Side-chain swaps in a nanobody against Regulator of ribonuclease activity B

The target was Regulator of ribonuclease activity B from Pseudomonas: MAILEDLMNQVPTDIDVLISLDAQGDNFNTQRDVDFVFYAKALHQGEAAVGFINDFRFGTAKLETVSEEQHRILVTIHSQITQEVILCLSGYMACLARLFDLDYDGWGCIAQRPT

The starting nanobody, numbered sequentially rather than by an antibody scheme: QWQLVESGGGLVQAGGSLRLSCTASGFDYDINLMGWYRQTAGNEREWVAWILIGGNTKYADSVKGRFTISRDNAKNTVYLQMNSLKPEDTAVYYCAASDRPYSGRNPLAYWGQGTPVTVSS

Here is the predicted structure of the unmutated complex.
């Protein structure tokens, strides 16, 4: 099952980012902008996904054409990054990619260290 | 002004080795992710490998076991040791830098000018 394999494969990658942020002293409970990145081959697929995300206001989506056959979608969600939150958000992004025929590439954020 | 300066490219026979270097300067933050990407004419830029400031690495399947990425944080320098080179490794290799770790292949990043690598048979 392709989506189940995608979800299973992304968990170690998500945890690797959390391990890196933890090693930098990040406080996972601090809210920050978390960026999720997708790629679309067709502009209309990107436009549909951006419309859906922005209409339902669970984040802010922007579309940028990188080349004729590559369109980047940046979804920003202001959130904490505890493991449960990240696995749920990243899993939802994998499902959105399947629904809109996108490539979900991954996520990142700037480390938030306590002062 | 920030800079990313690649070096180490060139012409090499199949089965040979090259070591690429990229030095970052002029960034007013710690560079969290450094990476290598490559591009052939008429194609999109392809991810090769990245390394995080803490040492975590990730490689494209096409280079696993042949390429090794490493970094020297004191010098803000990333290296790509390319062994067992094949003609299909021929490309322009670009250095990338980002202020944040990233779980995927193609982060939003700053890019170097590229260093050409040609692998002949």
């Amino acid at each position: 099952m392709a989506i189940l394999e995608d979800l299973m494969n992304q968990v170690p990658t998500d945890i690797d980012v959390l391990i890196s942020l933890d090693a930098q002293g990040d406080n996972f409970n601090t809210q920050r902008d978390v960026d999720f990145v997708f790629y679309a081959k067709a502009l209309h697929q990107g436009e549909a996904a951006v419309g859906f995300i922005n209409d339902f206001r669970f984040g802010t989506a922007k579309l940028e054409t990188v080349s004729e056959e590559q369109h980047r979608i940046l979804v920003t969600i202001h959130s904490q990054i505890t493991q449960e939150v990240i696995l749920c958000l990243s899993g939802y992004m994998a499902c959105l990619a399947r629904l809109f025929d996108l490539d979900y590439d991954g996520w990142g954020c700037i480390a938030q260290r306590p002062t | 002004q920030w800079q990313l300066v690649e070096s180490g490219g060139g012409l090499v026979q199949a089965g040979g080795s090259l070591r690429l270097s990229c030095t970052a300067s002029g960034f007013d933050y710690d560079i969290n992710l450094m990476g290598w990407y490559r591009q052939t004419a008429g194609n999109e830029r392809e991810w090769v490998a990245w390394i995080l400031i803490g040492g975590n690495t990730k490689y494209a399947d096409s280079v696993k076991g042949r390429f090794t990425i490493s970094r020297d944080n004191a010098k803000n320098t990333v290296y790509l040791q390319m062994n067992s080179l094949k003609p299909e490794d021929t490309a322009v290799y670009y250095c990338a830098a980002s202020d944040r770790p990233y779980s995927g292949r193609n982060p939003l990043a700053y890019w170097g000018q590229g260093t050409p690598v040609t692998v002949s048979s």

All structures and binding outcomes here were computed, and none was checked by experiment.

The first variant made two CDR2 swaps, L to Y at position 52 and K to N at position 58, and was predicted to be detrimental to binding. L52 had only grazed the target's S20, while Y52 lay against both D16 and S20. Position 58 traded a hydrogen bond to target T13 for one to D16. The added contact did not pay off, and neither swap could be blamed alone. The starting sequence remained the working design.

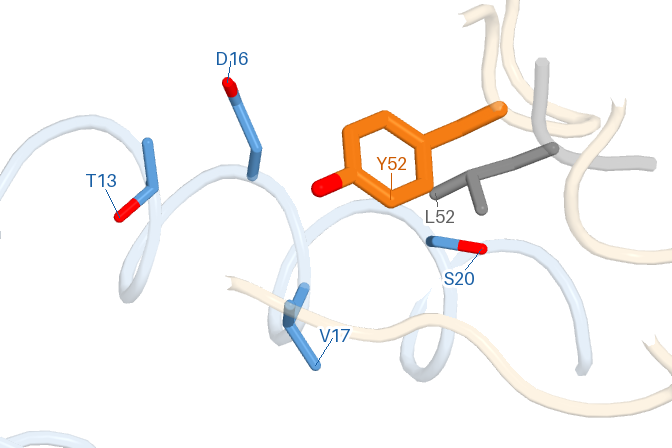
L to Y at position 52, with the old side chain gray, the new one orange and target T13, D16, V17 and S20 blue. These views use one predicted model apiece and draw its polar contacts as dashes; the text counts only contacts that most of the models share.

After P to G at position 101 and S to H at position 103, both in CDR3, the nanobody was expected to bind far less tightly. P101 had rested on the target's helical V17 and L21, while S103 had touched target T13 and hydrogen-bonded to the backbone of W107. The variant could not be placed reliably. Glycine may have loosened the loop, or histidine may have crowded a small site.

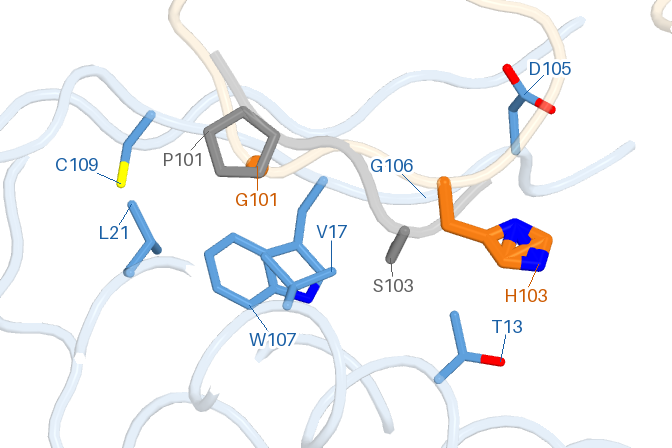
P to G at position 101 and S to H at position 103, near target T13, V17, L21 and W107.

R to Y at position 100 gave a binder modelled as looser than the working design. This CDR3 arginine had formed a salt bridge with the target's D35 and leaned on C109 and I110. Tyrosine kept that packing and added target G108, but offered D35 only a neutral hydrogen bond, which suggested that the charge mattered.

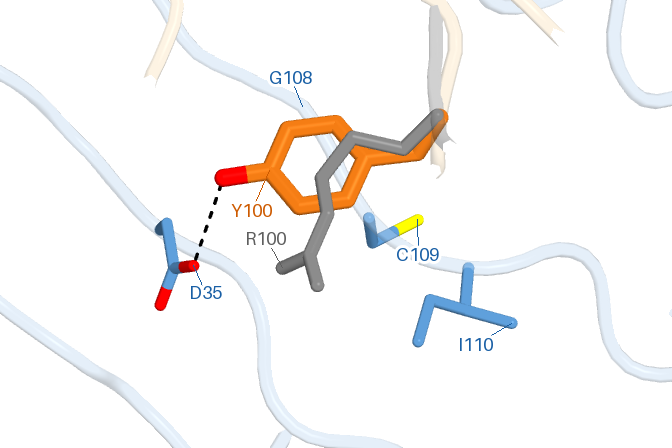
R to Y at position 100, with target D35, G108, C109 and I110.

Y to V at position 102 was predicted to be highly detrimental. The CDR3 tyrosine had covered target strand residues V37, D105, G106 and W107, and hydrogen-bonded to D105. With valine, no dependable binding arrangement emerged. A short branched side chain probably could not span that surface, and it had no polar group to offer.

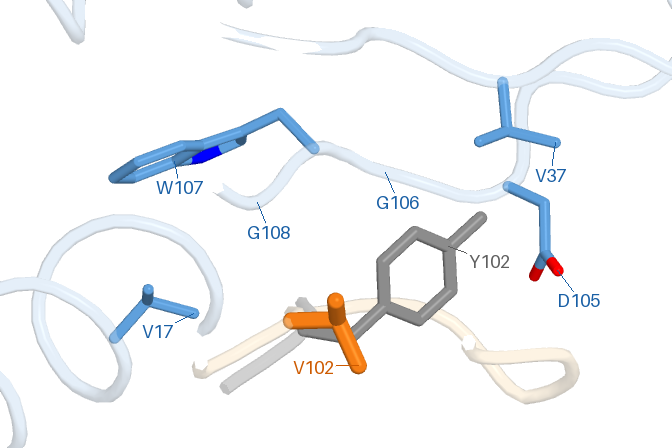
Y to V at position 102, with target V37, D105, G106 and W107.

Following D to W at position 99 in CDR3, computed binding was much weaker. Both side chains sat against the target's I110. Elsewhere, the binder gained hydrogen bonds to target S20 and D16, while its N106 lost a backbone hydrogen bond to target Y39. The bulky ring may have shifted the loop, though the contacts did not explain so large a drop.

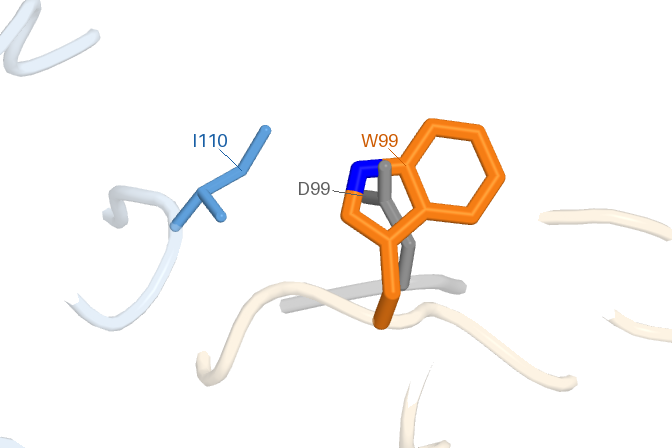
D to W at position 99, beside target I110.

The variant with L to I at position 108 came out tighter in the prediction and became the working design. Both residues at this CDR3 position packed against the target's strand residues R72 and L74. With the partners unchanged, a plausible reading was that isoleucine, which branches closer to the backbone, fitted the same patch better.

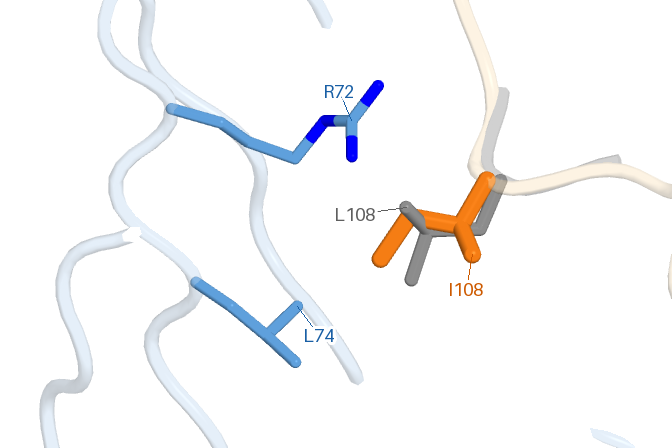
L to I at position 108, with target R72 and L74.

Combining P to L at position 101 with I to A at position 108 was strongly detrimental to predicted binding. L101 kept target L21, exchanged V17 for S20 and gained a backbone hydrogen bond with C109. A108 lost target L74 and hardly reached R72. Losing either proline's rigidity or isoleucine's bulk could have been responsible.

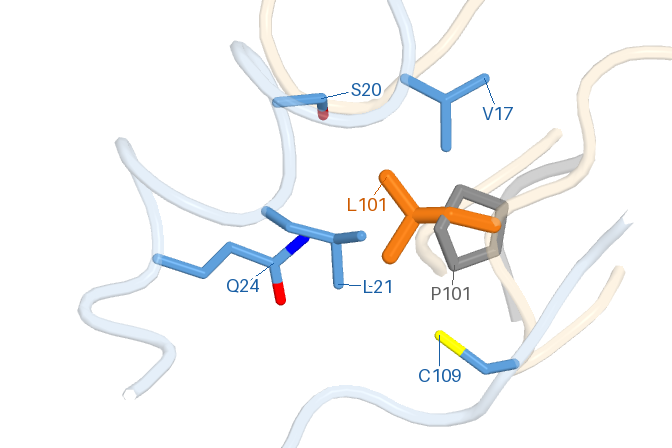
P to L at position 101, with target V17, S20, L21 and C109.

With R to S at position 105, the nanobody was expected to hold the target far less tightly. In the working design, this CDR3 arginine formed salt bridges with the target's D103 and D105. Serine kept the backbone hydrogen bond to D105 and added one from its side chain, but that apparently could not replace a positive charge facing an acidic patch.

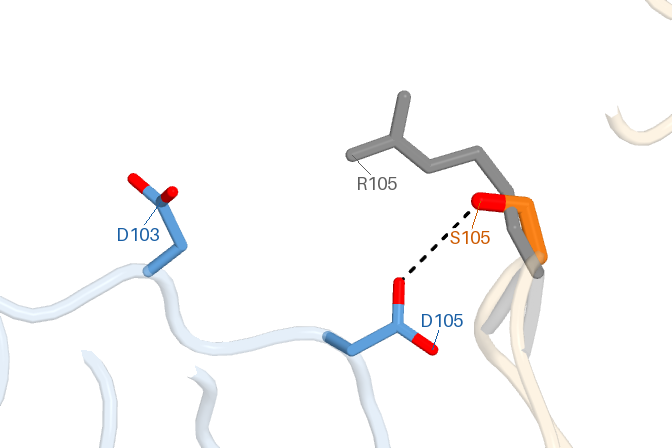
R to S at position 105, with target D103 and D105.

L to K at position 52 yielded a much looser modelled binder. Like leucine, lysine only brushed the target's S20. Farther away, binder D30 gained a salt bridge with target R113, but CDR3 lost packing against target T13, V17 and D105. The harm may therefore have been indirect, through a change in how the nanobody sat.

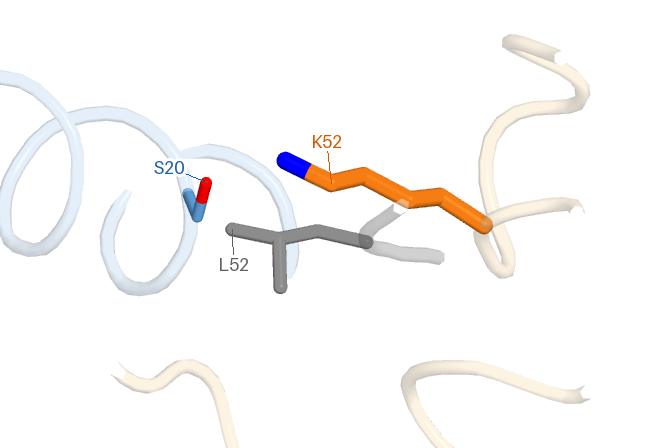
L to K at position 52, beside target S20.

K to R at position 58 was predicted to be beneficial and was carried forward. By this stage the lysine made only glancing contact with the target's T13, and arginine did the same. Binder R105 even lost its salt bridge to target D103, so the contacts left the gain unexplained.

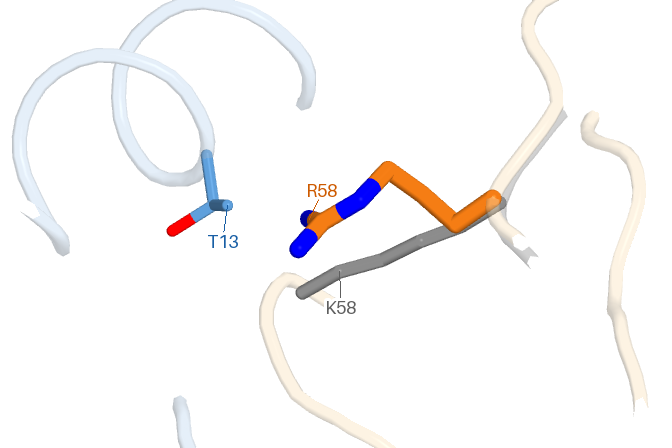
K to R at position 58, beside target T13.

After R to H at position 100 and Y to D at position 102, expected binding fell sharply, and the modelled placement was unreliable. The swaps removed both the arginine paired with target D35 and the ring covering the target's strands. They also put an acid where it would have faced target D105, a likely source of repulsion, although these effects could not be separated.

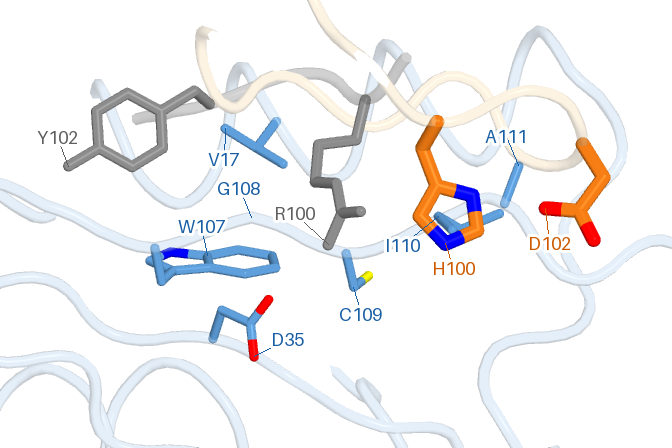
R to H at position 100 and Y to D at position 102, overlaid on the earlier design's pose, with target D35, W107, C109 and I110.

Pairing N to Q at position 32 with P to R at position 101 gave a far looser binder in the prediction. N32, in CDR1, had hydrogen-bonded to the target's Q24, and P101 had covered V17 and L21 nearby. No trustworthy complex was obtained. A long, charged arginine seemed a poor match for that hydrophobic spot, but this variant did not isolate it.

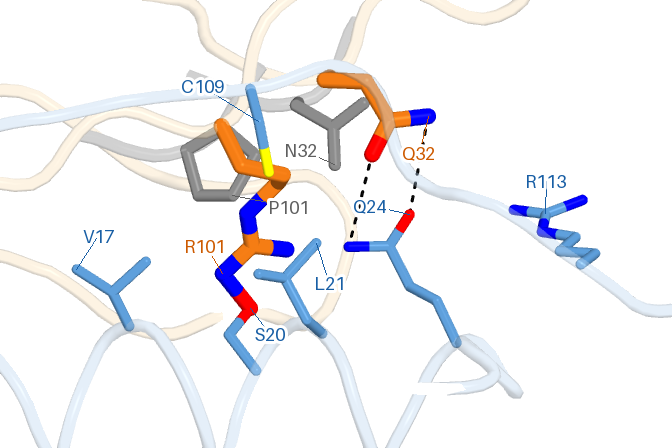
N to Q at position 32 and P to R at position 101, with target V17, S20, L21 and Q24.

N to Q at position 32, this time with N to T at position 56, was beneficial for computed binding, and both swaps joined the working design. Q32 kept the hydrogen bond to target Q24. In CDR2, T56 settled against target D16, which N56 had scarcely reached, and binder R105 regained its salt bridge to target D103. Neither swap could take sole credit, but the result pointed to R101 as the likelier problem in the previous variant.

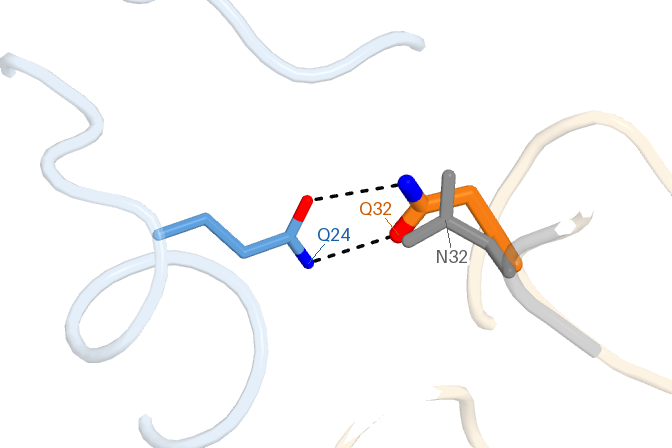
N to Q at position 32, beside target Q24.

Following R to Q at position 58, the nanobody was predicted to bind less tightly. R58 had by now come to rest on the target's T13, whereas glutamine hydrogen-bonded to D16 instead. Asparagine had made the same switch in the first variant. Both results were consistent with a preference for a long, positive side chain over a neutral amide here.

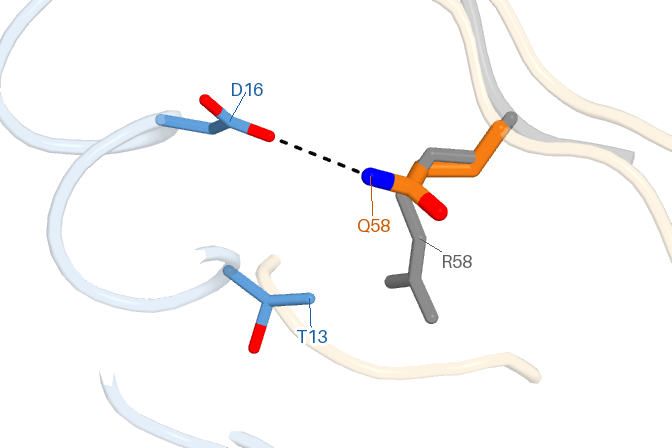
R to Q at position 58, with target T13 and D16.

D to P at position 99 was modelled as looser than the working design. Proline still lay against the target's I110, while the binder's framework residue E44 lost contact with target Q70. Since tryptophan had also kept I110 and fared worse, aspartate may have contributed something beyond that contact, perhaps to the shape of CDR3.

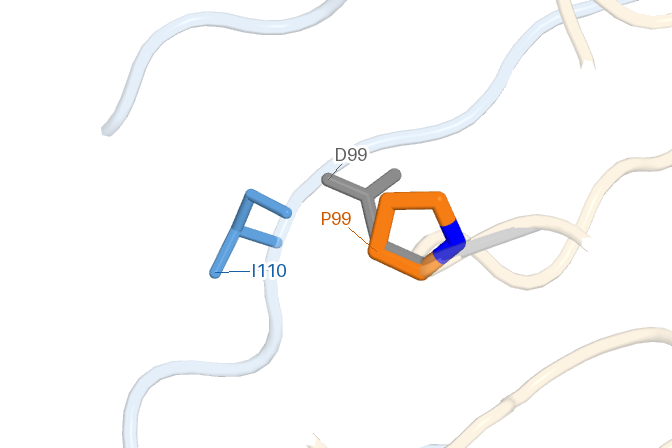
D to P at position 99, beside target I110.

Y to M at position 102 together with N to L at position 106 was predicted to be very detrimental. Methionine reached target W107 and G108 but gave up V37, D105 and G106, including the tyrosine's hydrogen bonds. L106 preserved the packing on target Y39 and the backbone hydrogen bonds to Y39 and D105. Binder D30, E44 and D99 also lost contacts. Position 102 looked the likelier cause, though the swaps were not tested separately.

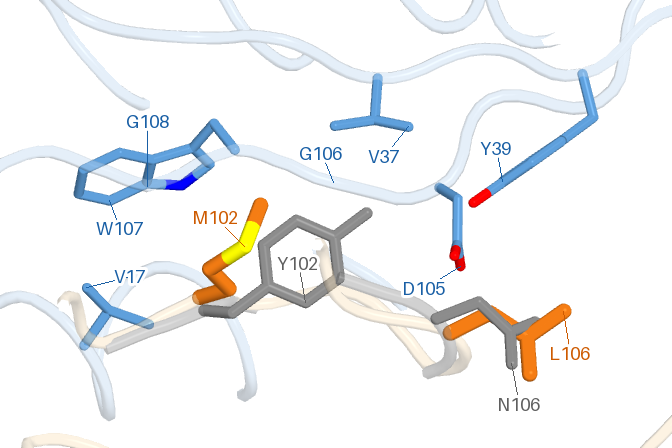
Y to M at position 102 and N to L at position 106, with target V37, Y39, D105, W107 and G108.

With Y to W at position 102, the nanobody was expected to bind about as tightly as the working design, which kept its tyrosine. Tryptophan covered target V37, G106, W107 and G108 and still hydrogen-bonded to D105, with a mix of gains and losses elsewhere. A large aromatic side chain with a hydrogen-bond donor appeared to be what this site needed.

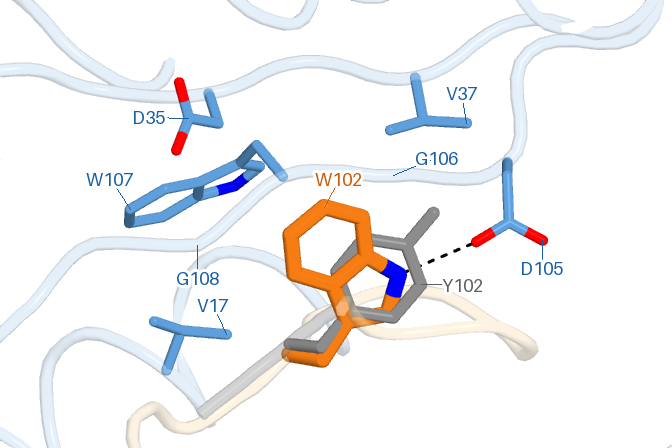
Y to W at position 102, with target V37, D105, G106, W107 and G108.

The best design overall carried N to Q at position 32, N to T at position 56, K to R at position 58 and L to I at position 108. It was predicted to bind far better than the starting nanobody, and its interface was modelled with confidence.

Its sequence was: QWQLVESGGGLVQAGGSLRLSCTASGFDYDIQLMGWYRQTAGNEREWVAWILIGGTTRYADSVKGRFTISRDNAKNTVYLQMNSLKPEDTAVYYCAASDRPYSGRNPIAYWGQGTPVTVSS

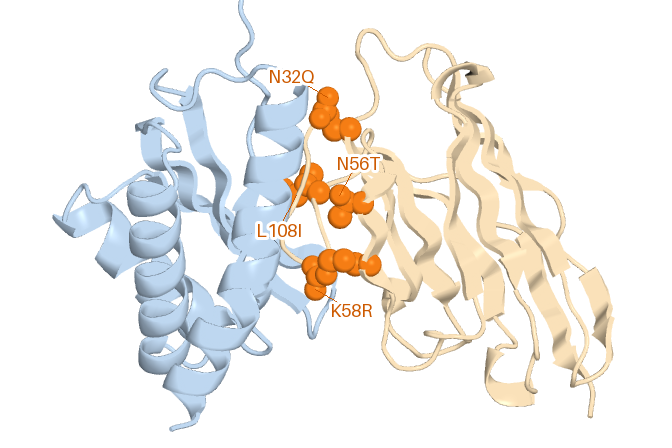
The whole final complex, with the target pale blue, the binder pale orange and the side chains that differ from the start as orange spheres.

Overall, the predictions favored an interface carried by CDR3. They called for an aromatic hydrogen-bond donor, Y or W, at position 102 over the target's strands, and for arginines at 100 and 105 facing target D35 and the D103/D105 pair. They preferred isoleucine at 108 against target R72 and L74, and aspartate at 99 beside target I110. Binder P101 on the hydrophobic helix surface, and S103 and N106 with their backbone hydrogen bonds, also looked worth keeping, although they were only changed in pairs.

Outside CDR3, the predictions favored conservative swaps: arginine at 58 near target T13, and Q32 together with T56 against target Q24 and D16. They argued against neutralizing the interface arginines, putting a nonaromatic residue at 102 or placing lysine at 52. Extra contacts alone were a poor guide, since several variants gained hydrogen bonds and still lost predicted affinity.